The starting design is a nanobody that rests against a largely helical face of its target, a NIPSNAP domain-containing protein from a Saprospiraceae bacterium.

Target sequence: MYIARDTFHIQFGAFKNVLPGLRAAISQNLFPAAGTKILTDFTGESYRIIIEMQFNTLAEYENMLVNGMKDPAWQAWYEGFKPHVKSSNRELLKLIEM

Starting nanobody: QVQLVESGGGLVQAGGSLRLSCTASGRTISDYLMAWFRQAPGKERDRVSAISADGGSIWYHDSVKGRFTISRDNAKNTVYLQMNSLKPEDTAVYYCAAWDVSRPFLTEEYLYWGQGTQVTVSS

A model of the two together, with the target as the first chain:
Amino acid sequence: MYIARDTFHIQFGAFKNVLPGLRAAISQNLFPAAGTKILTDFTGESYRIIIEMQFNTLAEYENMLVNGMKDPAWQAWYEGFKPHVKSSNRELLKLIEM
Amino acid sequence: QVQLVESGGGLVQAGGSLRLSCTASGRTISDYLMAWFRQAPGKERDRVSAISADGGSIWYHDSVKGRFTISRDNAKNTVYLQMNSLKPEDTAVYYCAAWDVSRPFLTEEYLYWGQGTQVTVSS
């Protein structure tokens, strides 16, 4: 089990600009991976949006990236999202089952 | 406001083919991103395929890739879904959807739905 975590650092004051588009993206299944979570800071840093997606295999993750880059609905959402993003990073994590 | 009407659904044996059509009225679809969704009984609506307004970008859900083909004919104000190698798990109501890409996706007011057409695939 793998988790892809994208952390987006949103420009100061821009949270209200991105949340409506995120709600639409969820309602339109633009993040179809199992266990998808969208998180923000409760405490700590401010102005982060974190998107976590789960995959059973690395091949499944790679296929989602390639297929998603061709998705015109995702592209239209991302074009409205990225002007408000200051920086981002991606982590690919392996879940340890205890 | 755009109105969408799906047609071409029906009953087909596994391995068979169907072609769905979605014809728009009220407005031309040339400025709209078009998509097909499907909903099986007791399940949430899933996005099957999408095509950009100019037809230059196309997306397929992994479960239909290689079997389904989306296309558009803006002169006929119609979008198509060619479904080949049908499986019982493809059984669902299929919905045509349109996004007005001249407007932001900030509310569902810019998302239009057809009434759906039933596809049933027998084993």

Residues are numbered sequentially along each chain, without an antibody numbering scheme. The binder's Leu33, Ala50, Ser52 and Ser57 gather around the target's Pro72, while its CDR3 residues Trp99 and Leu111 lie against the target's Gln28. The framework takes part too: Arg45 hydrogen-bonds through backbone to the target's Asn29, and Arg47 forms a salt bridge with the target's Asp71.

Every structure and outcome here is computed, with the effect of each change inferred from a predicted interface and never measured. Each variant is compared with the parent sequence, the best design up to that point.

## Position 33

Is predicted binding increased, decreased or unchanged by L33I? Increased. In CDR1, isoleucine covers the target's Pro72 and Ala73 just as leucine does, and the binder's Arg47 gains a hydrogen bond to the target's Gln28. Branching nearer the backbone may seat the side chain better on this small nonpolar patch. L33I joins the parent sequence.

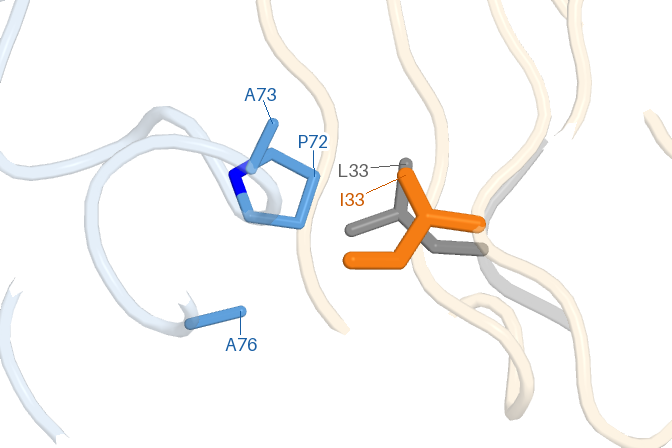
L33I beside the target's Pro72, Ala73 and Ala76, with the old side chain gray, the new one orange and target residues blue. Dashes in these pictures mark polar contacts in a single prediction; some don't hold up in repeat predictions, and the text doesn't count them.

## Positions 52, 104 and 106

Do S52V, P104V and L106I together help or hurt predicted binding? They hurt badly, leaving no dependable pose. In the parent, Ser52 touches the target's Pro72, Pro104 grazes its Gly80, and Leu106 meets its Ala24 and Trp77 while sharing a backbone hydrogen bond with Gly21. Losing proline's rigidity could unsettle CDR3, but no substitution can be singled out.

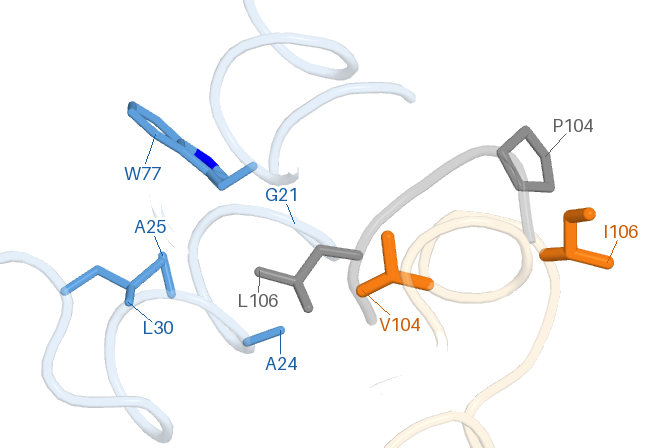
L106I and P104V laid onto the earlier pose, near the target's Gly21, Ala24 and Trp77.

## Positions 59, 106 and 111

Does a variant with W59F, L106R and L111F gain or lose affinity? It is predicted to lose a great deal, and its placement becomes uncertain. The substitutions shrink the ring lying on the target's Asn67 and Asp71, bring charge to its nonpolar Ala24 and Trp77, and add bulk at its Gln28. Any of these could be responsible.

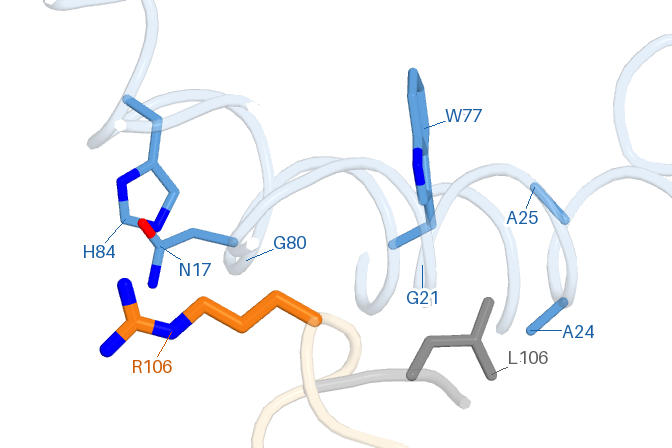
L106R superimposed on the earlier pose, near the target's Gly21, Ala24 and Trp77.

## Position 111

How does L111W rate in the prediction: helpful, harmful or neutral? Harmful. Tryptophan keeps leucine's contact with the target's Gln28 and even adds a hydrogen bond. However, the binder's Phe37 and Arg47 lose interactions with that glutamine, and Arg45 loses its bond to the target's Asn29. The large ring seems to win its own contact at the framework's expense.

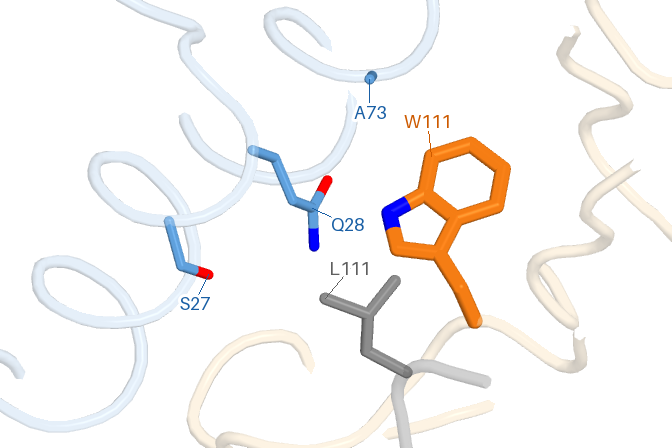
L111W beside the target's Ser27, Gln28 and Ala73.

## Positions 59, 99 and 104

Would W59S, W99Y and P104Y be a gain or a loss for modelled binding? A large loss, with no trustworthy pose. Two binder tryptophans go at once, one from the target's Asn67 and Asp71 and the other from its Ala73, while tyrosine replaces the proline near its Gly80. Lost packing surface is a plausible cause, though the effects cannot be separated.

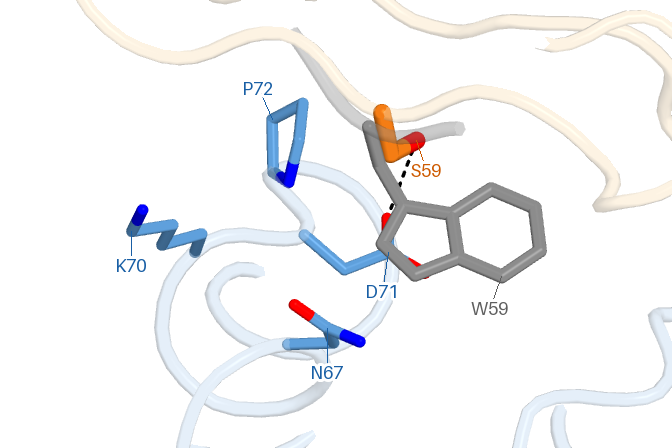
W59S with the target's Asn67, Lys70, Asp71 and Pro72.

## Positions 51, 52 and 105

Can you tell whether I51F, S52R and F105W damage the interface? Yes, predicted binding suffers. Each larger residue keeps its predecessor's partner: position 51 brushes the target's Pro72, 52 rests on it, and 105 rests on the target's Gly80. The binder's Ser57 trades its Pro72 contact for a hydrogen bond to the target's Lys70 backbone. Crowding is possible, but these contacts do not settle the cause.

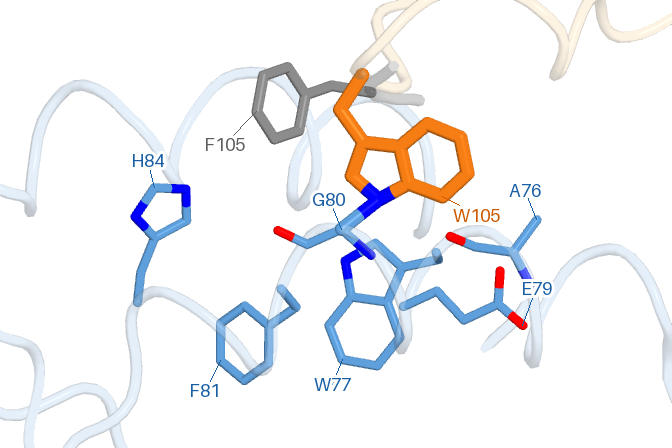
F105W near the target's Trp77, Gly80 and His84.

## Positions 58, 107 and 111

With I58W, T107I and L111N, does predicted binding rise, fall or stay level? It falls sharply, and the model cannot place the binder reliably. In the parent, Ile58 hardly reaches the target's Lys70, Thr107 lies on its Pro20, and Leu111 on its Gln28. Asparagine offers less nonpolar surface than leucine, which may matter, but it is not tested alone.

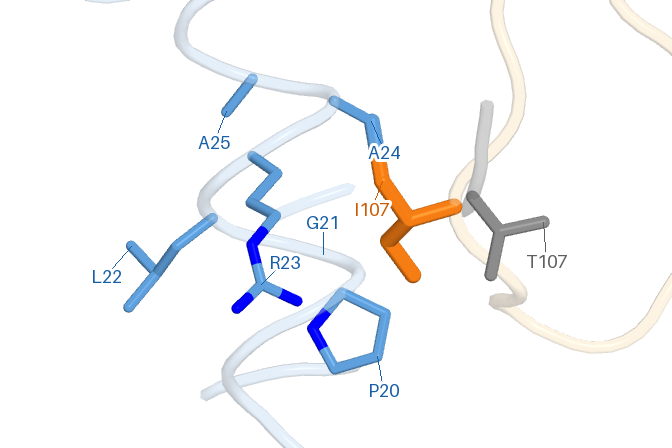
T107I near the target's Pro20, Gly21 and Ala24.

## Position 106

Is L106M expected to help or hurt? Neither. Methionine keeps the target's Trp77 and reaches its Ala76, giving up Ala24 and the backbone bond with Gly21. The binder's Lys65 also loses a hydrogen bond to the target's Asn67. A flexible hydrophobic chain apparently finds comparable packing, and the parent keeps leucine.

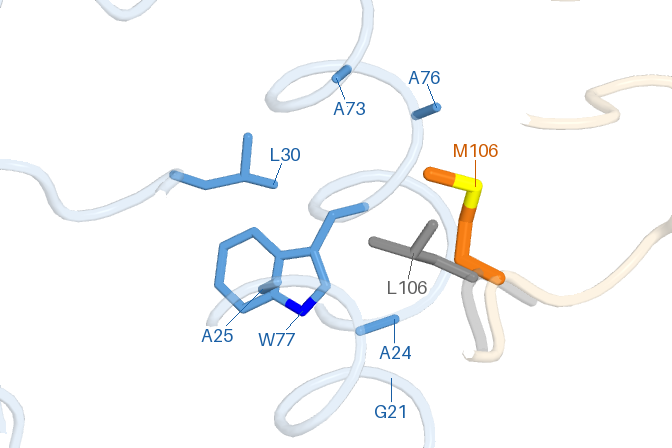
L106M among the target's Gly21, Ala24, Ala76 and Trp77.

## Positions 52, 57 and 105

Do S52R, S57L and F105I gain or lose affinity for the target? The prediction is a heavy loss, without a credible pose. Two small serines on the target's Pro72 become bulky, and the aromatic ring on its Gly80 disappears. All three variants that enlarge Ser52 fare poorly, suggesting limited room, although each carries other substitutions.

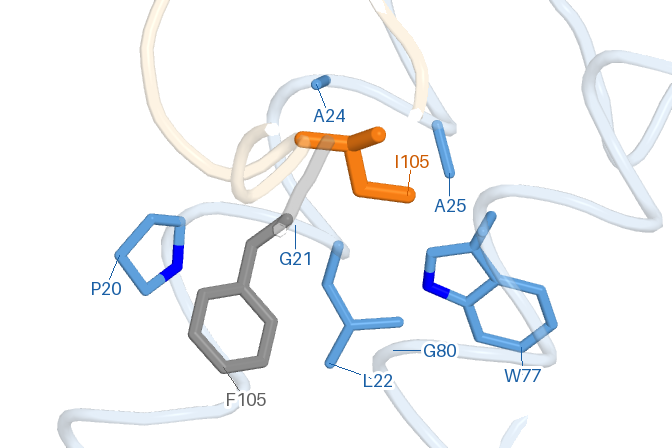
F105I laid onto the earlier pose, near the target's Gly21, Trp77 and Gly80.

## Position 105

Would you rate F105Y as helpful, harmful or neutral? Neutral, by the prediction. Phenylalanine sits on the target's Gly80, whereas tyrosine only skims its Asn17. That particular Gly80 contact therefore looks dispensable, and the added hydroxyl finds no steady hydrogen bond. The parent is unchanged.

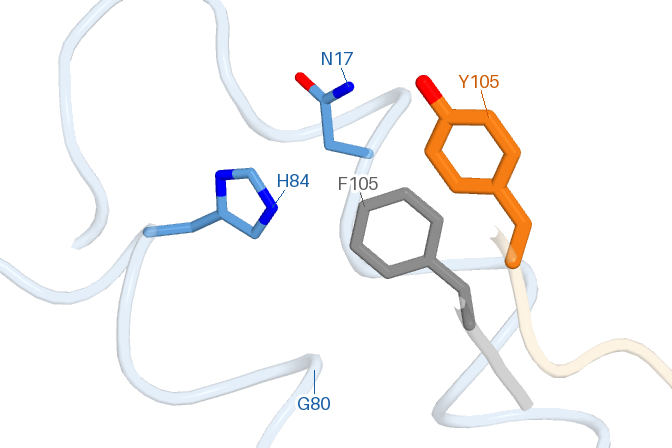
F105Y near the target's Asn17, Gly80 and His84.

## Position 58

Would I58T be a gain or a loss for binding? A predicted gain. Both side chains make only glancing contact with the target's Lys70. Elsewhere, the binder's Trp99 picks up the target's Trp77, while its Ser57, Leu106 and Glu108 lose the target's Pro72, Trp77 and Arg23, respectively. The benefit seems indirect, and the contacts do not fully explain it. I58T is carried forward.

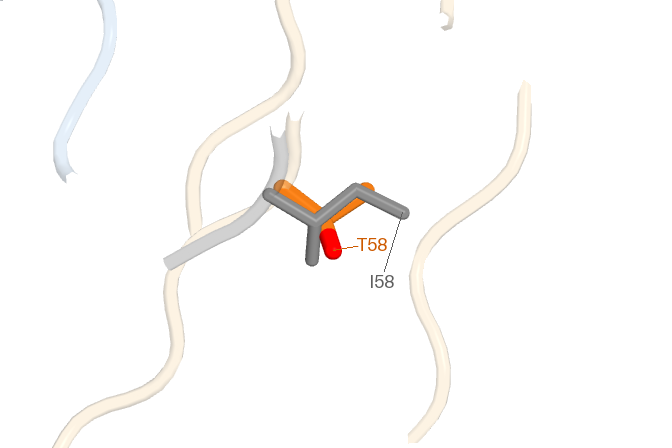
I58T, with no target residue close enough to be drawn.

## Positions 33, 106 and 111

Do I33M, L106I and L111D damage the interface? Yes, modelled binding weakens, and the pose shifts. Met33 still covers the target's Pro72 and Ala73, while position 106 moves from its Ala76 to Pro20 and Gly21. Asp111 has no lasting contact, and the binder's Phe105 now meets the target's Ala24, Gln28 and Leu30. The same Phe37, Arg45 and Arg47 interactions vanish as with L111W, hinting that Leu111 supports them.

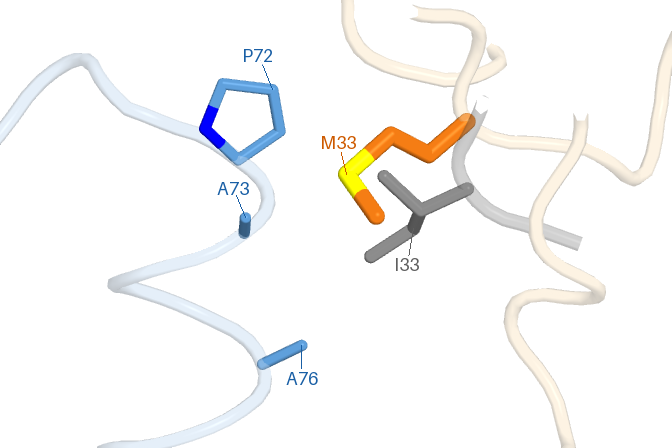
I33M beside the target's Pro72, Ala73 and Ala76.

## Positions 33, 106 and 107

Do I33T, L106W and T107K increase predicted binding, decrease it or leave it unchanged? They decrease it greatly, and no convincing pose emerges. Threonine brings polarity to the target's Pro72 and Ala73, tryptophan brings bulk to its Ala76, and lysine brings charge to its Pro20. Each could be a poor match for these small nonpolar partners.

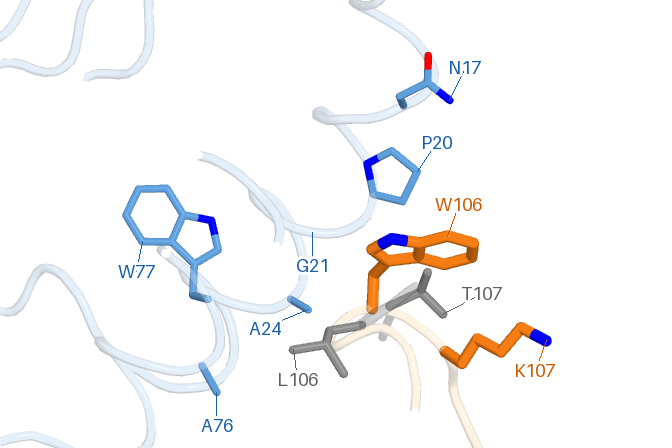
L106W and T107K near the target's Pro20, Gly21, Ala76 and Trp77.

## Position 52

Does S52G help or hurt in the model? It hurts. Serine rests against the target's Pro72, but glycine scarcely reaches it, and the binder's Ser57 regaining that contact does not compensate. Removing the side chain probably leaves a gap or loosens CDR2, so smaller is not automatically better here.

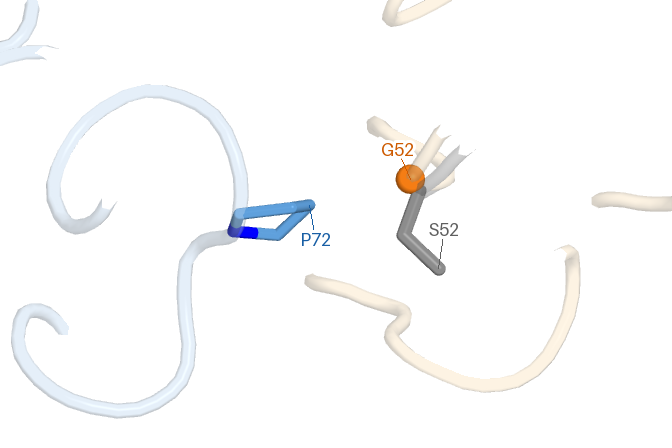
S52G beside the target's Pro72.

## Positions 103, 106 and 107

Does the variant with R103P, L106Y and T107S gain or lose affinity? It gains predicted affinity. Tyr106 keeps the target's Ala76, adds its Gly80 and restores the backbone bond with Gly21. Ser107 touches the target's Pro20 more lightly than threonine, while the binder's Glu108 gains a backbone bond with Pro20 and packing on the target's Arg23.

Position 103 has no steady target contact before or after, though proline may stiffen CDR3. The loop appears to fit the helices more closely. The three substitutions share the credit, and all enter the parent sequence.

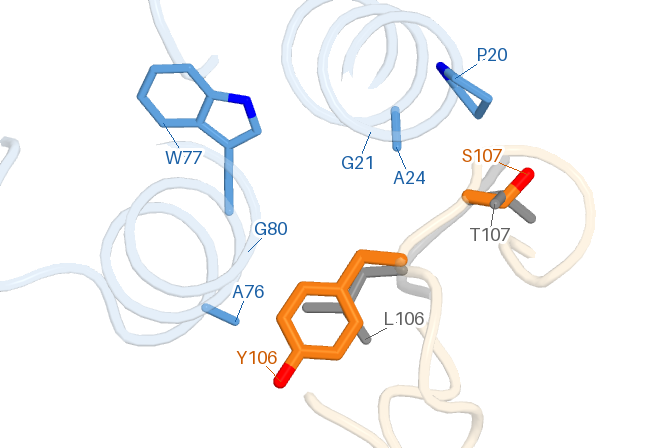
L106Y and T107S against the target's Pro20, Gly21, Ala76 and Gly80.

## Position 58 again

Is T58W helpful, harmful or neutral for predicted binding? Neutral. Tryptophan, like threonine, only grazes the target's Lys70 and Pro72. Tolerating such different sizes suggests that this side chain points largely away from the interface. Threonine stays.

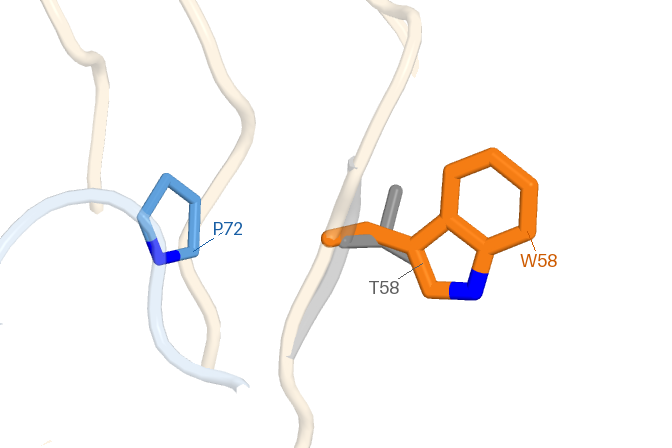
T58W near the target's Pro72.

## Position 50

Would A50N be a gain or a loss? A large predicted loss, with no reliable pose. Ala50 places a methyl group against the target's Pro72. Asparagine is larger and polar, and the proline ring offers its amide no hydrogen-bonding partner, so both size and chemistry probably work against it. Alanine stays.

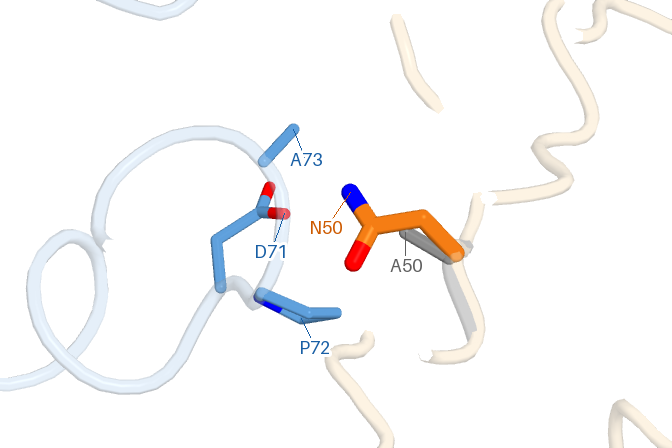
A50N overlaid on the earlier pose, near the target's Asp71, Pro72 and Ala73.

## What the target wants

The best design carries L33I, I58T, R103P, L106Y and T107S. Its interface is confidently modelled, and it is predicted to bind far better than the start.

Best sequence: QVQLVESGGGLVQAGGSLRLSCTASGRTISDYIMAWFRQAPGKERDRVSAISADGGSTWYHDSVKGRFTISRDNAKNTVYLQMNSLKPEDTAVYYCAAWDVSPPFYSEEYLYWGQGTQVTVSS

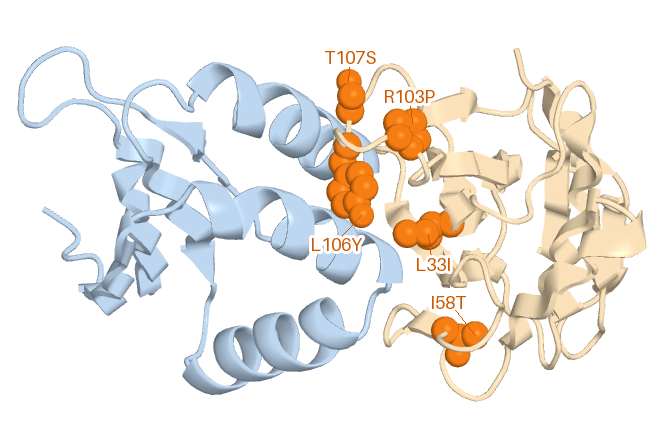
The whole final complex, with the target pale blue, the binder pale orange and side chains that differ from the start as orange spheres.

The predictions favor a close fit around the target's Pro72 and Ala73: hydrophobic isoleucine at binder position 33, alanine at 50 and serine at 52. At the target's Gln28, they favor Leu111 alongside Phe37, with Arg45 bonded to the target's Asn29 and Arg47 paired with its Asp71.

Two binder tryptophans provide broad packing, Trp59 on the target's Asn67, Lys70 and Asp71, and Trp99 on its Ala24, Gln28, Ala73 and Trp77, though neither is tested alone. In CDR3, the favored combination is Pro103, Tyr106 and small Ser107, with backbone hydrogen bonds from positions 106 and 108 to the target's Gly21 and Pro20. Position 58 accepts threonine or tryptophan, and 105 phenylalanine or tyrosine.

The predictions argue against asparagine at 50, glycine at 52 and tryptophan at 111. On weaker evidence from combined substitutions, they also discourage bulk at 52, positive charge at 106 or 107, and polar replacements for Leu111.